The target is a bacteriophage protein from Burkholderiaceae.

Target sequence: MKAIVEQDLKEAAIAGTIKDFIIEEVEGGFILLTIFARSNVEHVLYTQRKRARTWVNVNSLLEFIVQYKPELPEVRVRLIRRSNN

Starting binder: MKEMVEFSMKRDKKGKYYITATIYDKNGNKTEALKGFFNLTPKEAIKKLADLVNKYGNLPKVKLTLTKEIHPETGEEYDAIVVTAEEDNQ

Predicted complex (target, then binder):
Amino acid sequence: MKAIVEQDLKEAAIAGTIKDFIIEEVEGGFILLTIFARSNVEHVLYTQRKRARTWVNVNSLLEFIVQYKPELPEVRVRLIRRSNN
Amino acid sequence: MKEMVEFSMKRDKKGKYYITATIYDKNGNKTEALKGFFNLTPKEAIKKLADLVNKYGNLPKVKLTLTKEIHPETGEEYDAIVVTAEEDNQ
């Protein structure tokens, strides 16, 4: 899994190279995955403390991504349902 | 290993948004997929997406259905995605 920090996201937003955002449910909340142009590799947004930045509520995360790409072609939200393996 | 539910907002050729809901099995195969809530603005689509996630994000199992609803102001039919909990709760 590849990682980015918010500065990378800012630079990609300026360059217009952000292709997709994916919001993924994890323990304790939601993380942000970014896909850049000409790639399908998912990049997890990290904090400066080298761990995935996590939002408790999805509304806050949606507000966060709008500031980097206000006219999104697609936003996907992955919800992991709890079941027996 | 886990079943996944994915809600998305997508933009159509006219620049209007609609909502999709997809269920994937533990192998990553689509088992259900629906489109609904057509002709949304970006703001409406974001709100609808958040509402679905907040309402259904904690359910262990869900079922997707499509229904026709009537817009209260215009009287027009529209396609609504209805998410229901798997019944037989204990």
């Amino acid at each position: 899994m590849k990682a980015i920090v918010e500065q990378d996201l800012k630079e990609a937003a300026i360059a217009g190279t952000i292709k997709d955002f994916i919001i993924e449910e994890v323990e304790g909340g939601f993380i942000l995955l970014t896909i850049f142009a000409r790639s399908n590799v998912e990049h997890v947004l990290y904090t400066q403390r080298k761990r995935a930045r996590t939002w408790v509520n999805v509304n806050s995360l949606l507000e966060f991504i709008v500031q980097y790409k206000p006219e999104l072609p697609e936003v996907r939200v992955r919800l992991i349902r709890r079941s027996n393996n | 290993m886990k079943e996944m539910v994915e809600f998305s907002m997508k933009r159509d050729k006219k620049g209007k948004y609609y909502i999709t809901a997809t269920i994937y099995d533990k192998n990553g195969n689509k088992t259900e997929a629906l489109k609904g809530f057509f002709n949304l603005t970006p703001k409406e689509a974001i709100k609808k997406l958040a509402d679905l996630v907040n309402k259904y994000g904690n359910l262990p199992k869900v079922k997707l259905t499509l229904t026709k609803e009537i817009h209260p102001e215009t009287g027009e039919e529209y396609d609504a995605i209805v998410v229901t909990a798997e019944e037989d709760n204990q």

All structures and binding effects here are model predictions, and experiments might show something different.

## Design 1: L49D

In the starting binder, the first baseline, L49 sits on helix 1 against target V75 and V77. With L49D, the design is expected to be a much weaker binder, and the model cannot place it reliably. The likely cause is the cost of burying a charge against two hydrophobic valines.

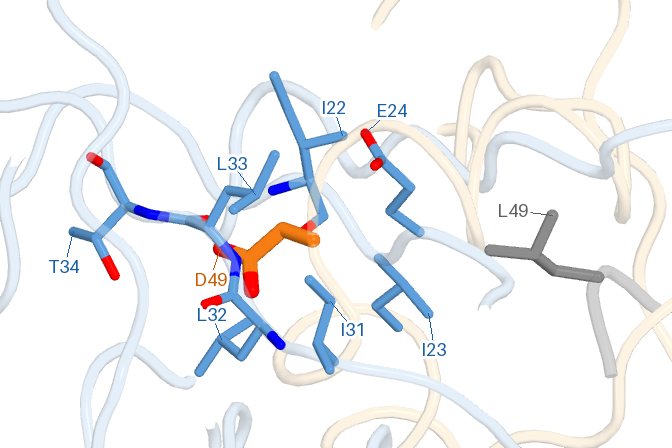
L49D overlaid on the baseline pose near target I22 to E24 and I31 to T34, with the old side chain gray, the new one orange and target residues blue. Here and below, any dashes link polar atoms that lie close in one sampled model; a bond that most other predictions lack is treated as absent in the text.

## Design 2: E3D

E3D shortens an acidic binder loop residue that only grazes target R81. Predicted binding is essentially unchanged, so the baseline stays. D3 rests against R81, and keeping the negative charge probably makes this a mild change.

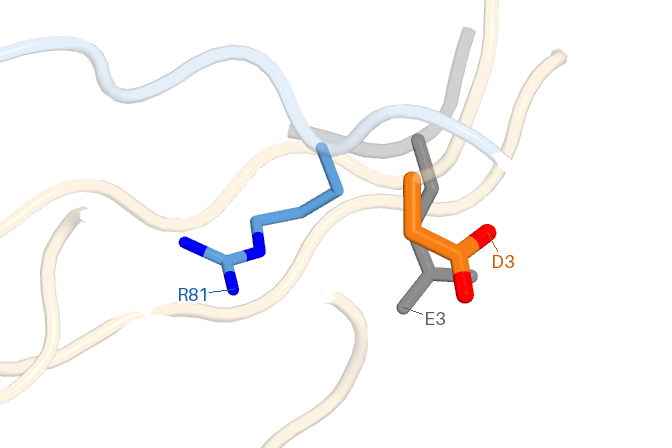
E3D beside target R81.

## Design 3: S8Y and L49Y

Tyrosines replace binder S8, which lies against target R76 from strand 1, and L49, which covers target V75 and V77. A far weaker binder is expected. The pose shifts, bringing Y8 to target N57 and Y49 to target N59. Binder K10, R11 and I46 lose contacts with target E74, P73 and L62, respectively. The rings may be too bulky for the original fit, though neither can be blamed alone.

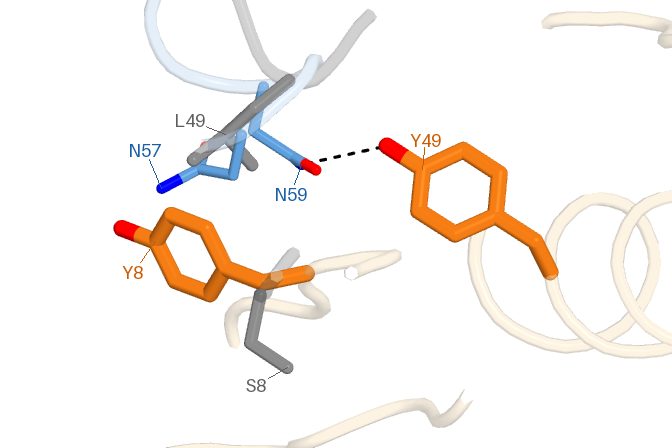
S8Y and L49Y near target N57 and N59, with the old binder overlaid on the new pose.

## Design 4: E6W

On binder strand 1, E6 touches target R76 and forms a salt bridge with target R78. The E6W design is expected to be a much weaker binder. No dependable pose emerges. Tryptophan removes the charge that complements these arginines and adds a large ring, and either could be responsible.

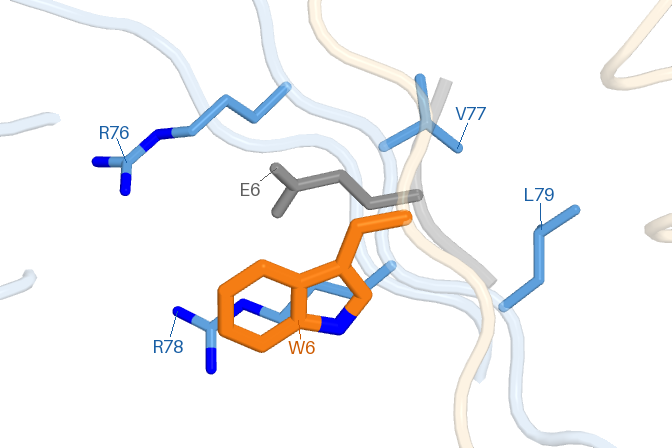
E6W with target R76, V77, R78 and L79.

## Design 5: M4Y

M4Y replaces a methionine on binder strand 1 that leans on target R78. The design is expected to bind about as well as the baseline and is not kept. Y4 makes the same contact, suggesting that either side chain can lie along the arginine.

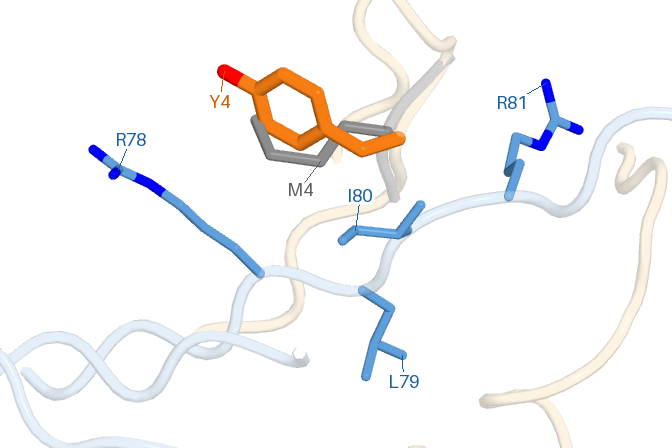
M4Y with target R78, L79, I80 and R81.

## Design 6: L49A

L49A trims the binder leucine facing target V75 and V77 to a methyl group. The result is expected to be a far weaker binder, with no trustworthy placement on the target. Alanine adds neither charge nor bulk, so the leucine's filling of this hydrophobic space seems to matter in itself.

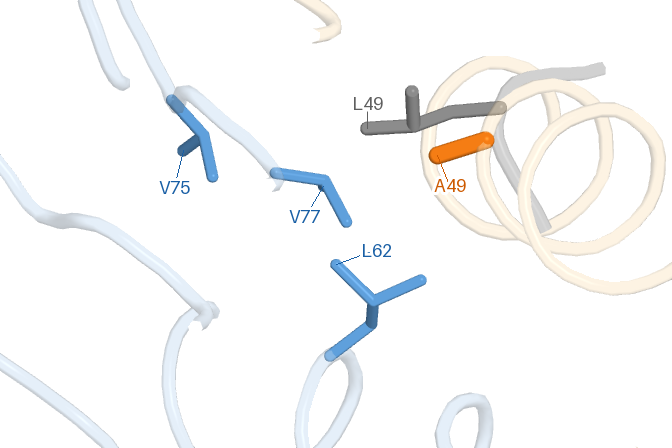
L49A with target L62, V75 and V77.

## Design 7: P42Q

Binder P42, on helix 1, has no consistent contact with the target. P42Q is expected to give a stronger binder and becomes the baseline. Q42 hydrogen-bonds to the backbone of target P70 and L72. Its longer side chain carries an amide that can donate hydrogen bonds, which proline cannot, and this probably anchors the helix to the target loop.

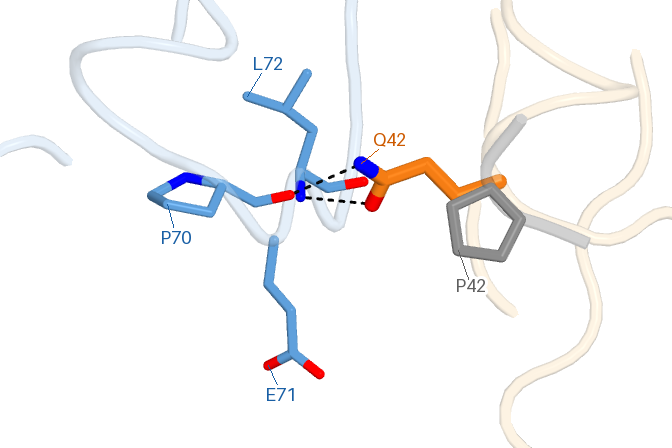
P42Q with target P70, E71 and L72.

## Design 8: E3I and Y17F

In the current baseline, binder E3 lies against target R81, with a salt bridge and a backbone hydrogen bond to it. Binder Y17, on strand 2, touches target L72 and hydrogen-bonds to its backbone. With E3I and Y17F, expected binding is about level, and neither replacement is kept.

I3 retains only the backbone bond, and F17, lacking the hydroxyl, just brushes target L72 and P73. Binder R11 loses its links to target E71 and P73, while binder M9, R11 and Q42 gain contacts with L72. These gains may offset the losses.

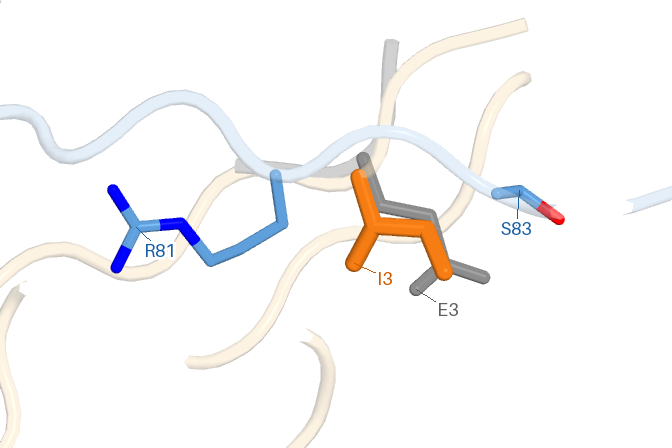
E3I with target R81 and S83.

## Design 9: I46V and P60E

I46V shortens a binder helix 1 residue that rests on target L62, while P60E changes a binder loop residue at the fringe of target R81. Together they are expected to make a stronger binder, and both enter the baseline. V46 still meets L62, and E60 lightly touches target R82. An acid near these arginines could be favorable, but the contacts do not explain the gain or show which replacement supplies it.

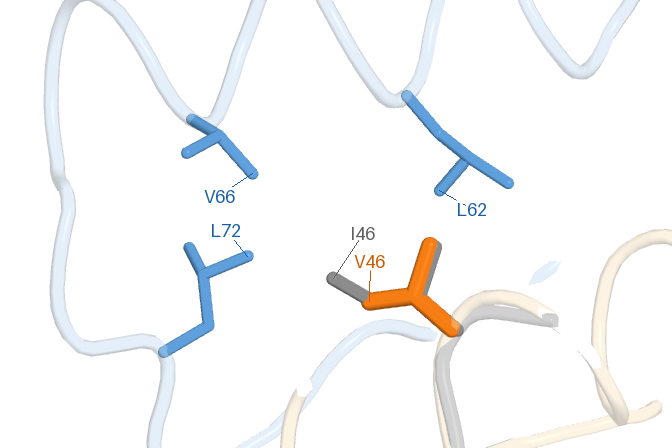
I46V with target L62, V66 and L72.

## Design 10: N54Q

N54Q lengthens the binder helix 1 side chain that hydrogen-bonds to target N59. The design is expected to be neither a stronger nor a weaker binder, so N54 stays. Q54 only skims target N57 and N59, while the backbone of binder L59 gains a hydrogen bond to target R81. The original bond appears dispensable, or its loss is compensated.

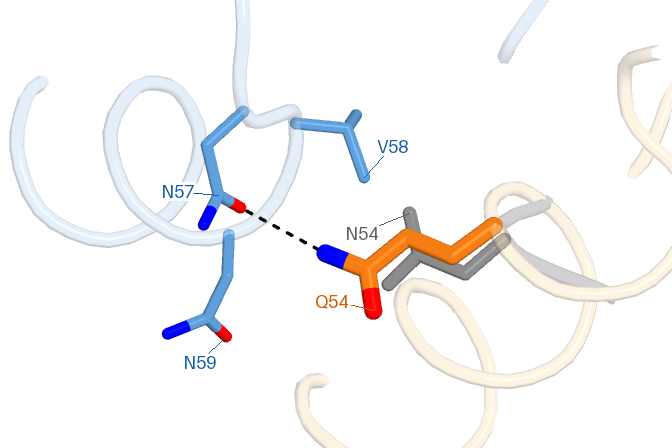
N54Q with target N57, V58 and N59.

## Design 11: E60D and K61R

Binder loop residues E60 and K61 make glancing contact with target R82 and R81, respectively. E60D with K61R leaves predicted binding much the same, and the baseline holds. D60 grazes R81, and R61 brings its positive charge near that same arginine. Both replacements preserve charge at the edge of the interface, which may be why little changes.

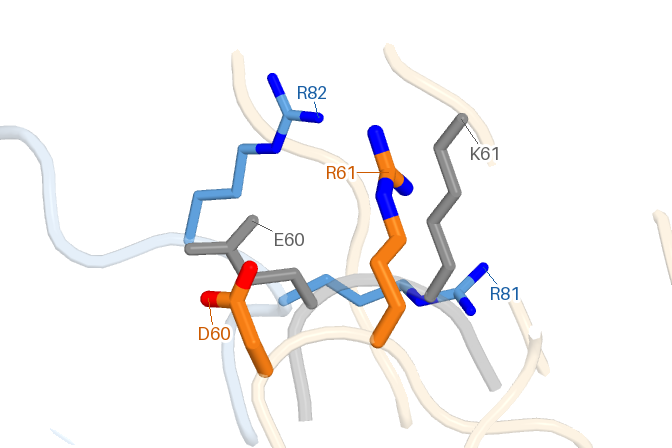
E60D and K61R with target R81 and R82.

## Design 12: V62I

V62I adds a carbon to a binder strand 4 residue in marginal contact with target R81. This design is expected to be a weaker binder. I62 touches R81 just as faintly, so the contacts offer no explanation.

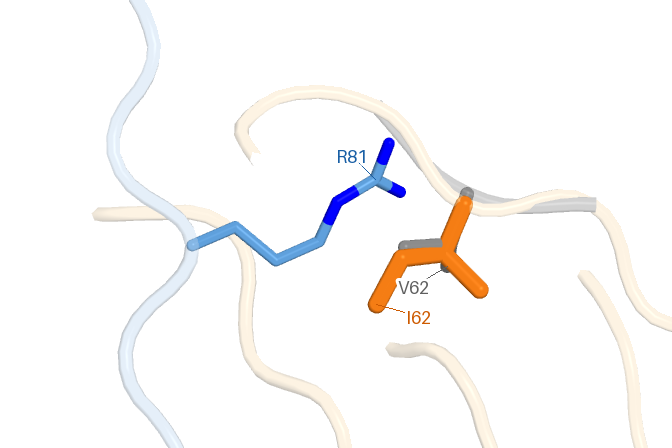
V62I beside target R81.

## Design 13: F7D

Binder F7, on strand 1, pairs with target V77 through the backbone and sets its ring against target L79. F7D is expected to produce a much weaker binder, for which the model finds no convincing pose. Aspartate probably both strips away hydrophobic cover and puts a charge where water cannot easily reach it.

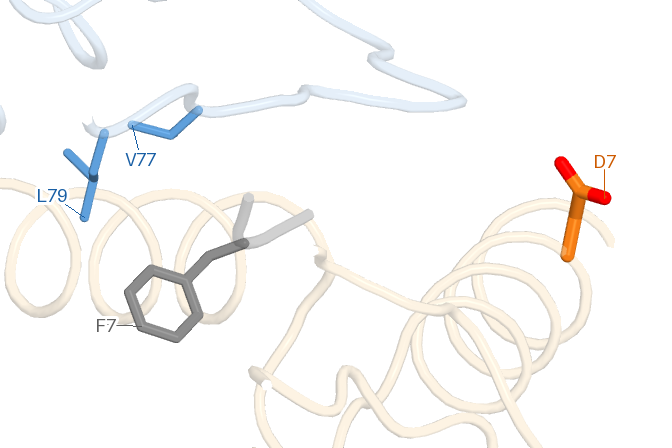
F7D overlaid on the baseline pose, with target V77 and L79.

## Design 14: M9W and V53I

Binder M9, on strand 1, touches target V75 and pairs with its backbone. Binder V53, on helix 1, sits against target F30, V58 and V77. Combining M9W and V53I is expected to give a weaker binder.

Both new residues keep the old contacts and add more. W9 reaches target L62, V66 and E74 and bonds to the L72 backbone, while I53 reaches target L79. However, binder Q42 loses its bonds to target P70 and L72, and binder K10 loses its salt bridge to target E74. Binder R11, Y17 and Q42 now bond to the backbone of target E71. The added bulk may disturb the fit along this loop, although the two replacements cannot be separated.

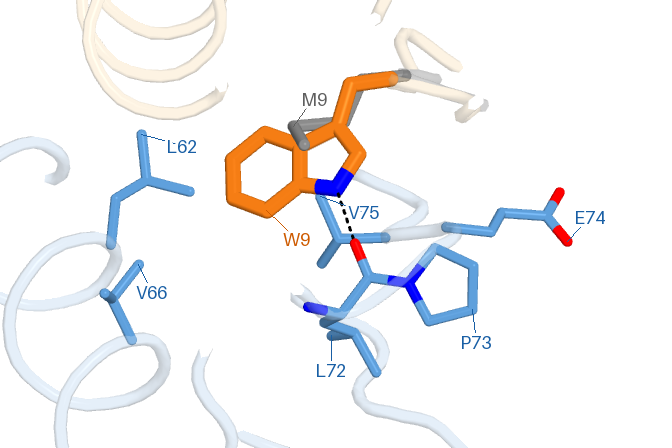
M9W with target L62, V66 and L72 to V75.

## Design 15: V46S

V46S puts a small polar residue on binder helix 1 where valine meets target L62. The design is expected to be a comparable binder, and V46 is retained. S46 hardly reaches L62, while binder M9 gains contact with target L72. Close hydrophobic contact seems less important here than at binder position 49.

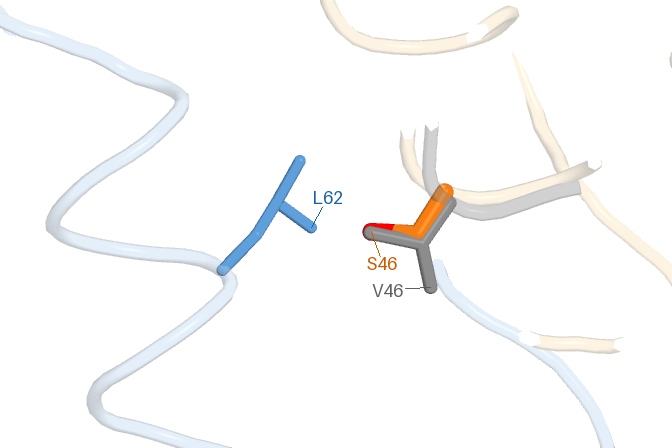
V46S beside target L62.

## Design 16: I23V and V53A

I23V shortens a binder strand 2 residue that brushes target R81, and V53A shortens the helix residue touching target F30, V58 and V77. The pair is expected to make a far weaker binder. V23 still brushes R81, but A53 reaches only V58, and the salt bridge from binder K10 to target E74 disappears. Lost hydrophobic contact at position 53 is a plausible cause, though V53A is not tested alone.

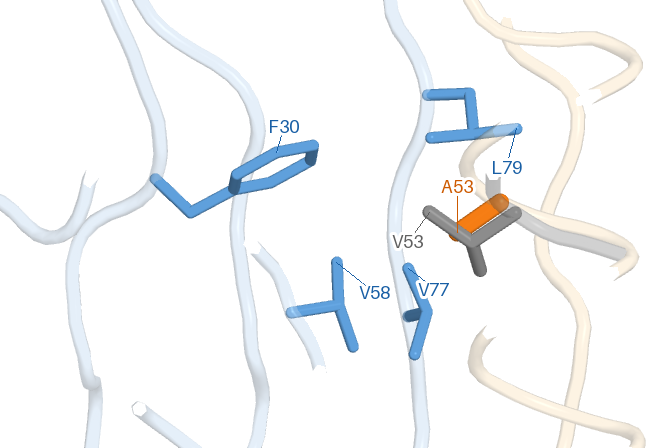
V53A with target F30, V58, V77 and L79.

## Design 17: V62P

V62P places proline in binder strand 4, where valine makes only faint contact with target R81. The design is expected to be a stronger binder and becomes the baseline. P62 rests against target R82. Binder I23 now presses on R81, and binder Y56 touches R82 and hydrogen-bonds to its backbone. Proline restricts the backbone, unlike valine or isoleucine, and may shape this region to receive the target's tail.

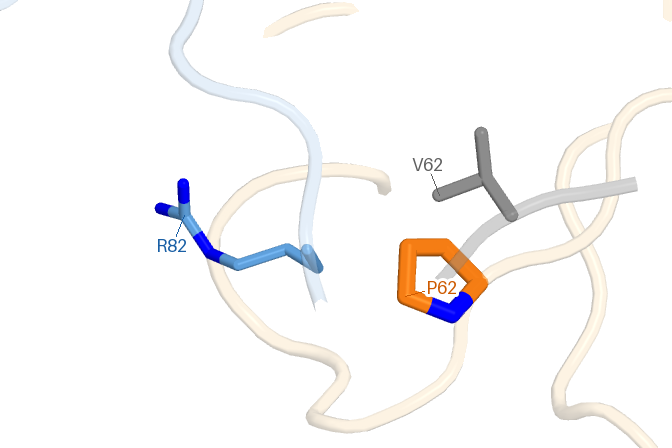
V62P beside target R82, with the old binder overlaid on the new pose.

## Design 18: F7V and L49M

F7V shrinks the binder residue that covers target L79 and pairs with the backbone of target V77. L49M changes the binder leucine against target V75 and V77. A weaker binder is expected, so neither is kept.

V7 preserves the backbone bond but loses L79, while M49 keeps both valines and adds target L62. Binder V5 and I23 lose contact with target R81, and binder K10 loses its salt bridge to target E74. The missing ring or the more flexible methionine could each loosen the fit.

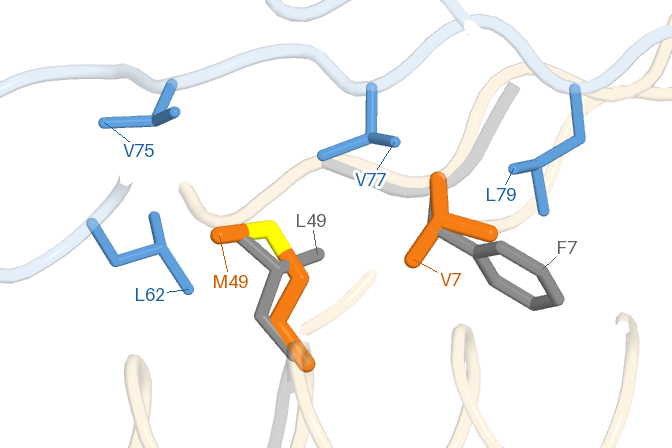
F7V and L49M with target L62, V75, V77 and L79.

## What the target wants

The best design overall is design 17, which carries P42Q, I46V, P60E and V62P and is expected to be a much stronger binder than the start.

Final sequence: MKEMVEFSMKRDKKGKYYITATIYDKNGNKTEALKGFFNLTQKEAVKKLADLVNKYGNLEKPKLTLTKEIHPETGEEYDAIVVTAEEDNQ

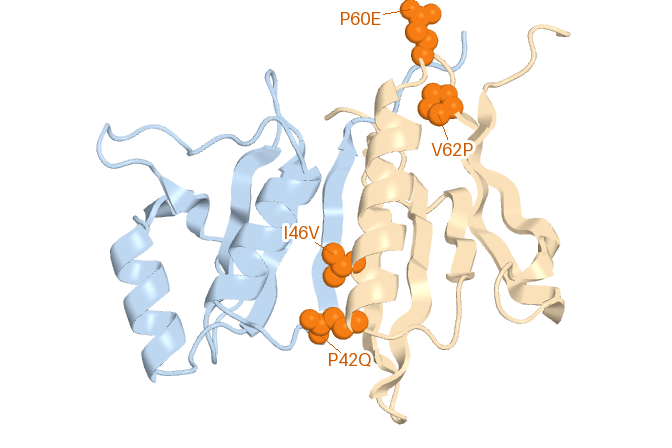
The final complex, with the target pale blue, the binder pale orange and side chains that differ from the start shown as orange spheres.

The predictions favor a binder strand whose backbone, at positions 3, 5, 7, 9 and 11, pairs with target R81, L79, V77, V75 and P73. They also favor closely fitted hydrophobic side chains: binder F7 against target L79, L49 against target V75 and V77, and V53 against target F30, V58, V77 and L79. Binder E6 supplies an acid beside target R76 and R78, and binder K10 a base opposite target E74.

At the ends of the interface, the predictions favor a hydrogen-bond donor, binder Q42, for the backbone of target P70 and L72, and proline at binder position 62 beside target R82. Binder V46 and E60 help as a pair. Binder positions 3, 4, 46 and 54 tolerate the alternatives tried against their baselines.

The changes to avoid, by these predictions, are a charge at binder position 7 or 49, alanine at 49, tryptophan at 6 and isoleucine at 62. Paired replacements that shrink or enlarge the hydrophobic residues at 7, 9, 49 or 53 also lower predicted binding, even when they add contacts.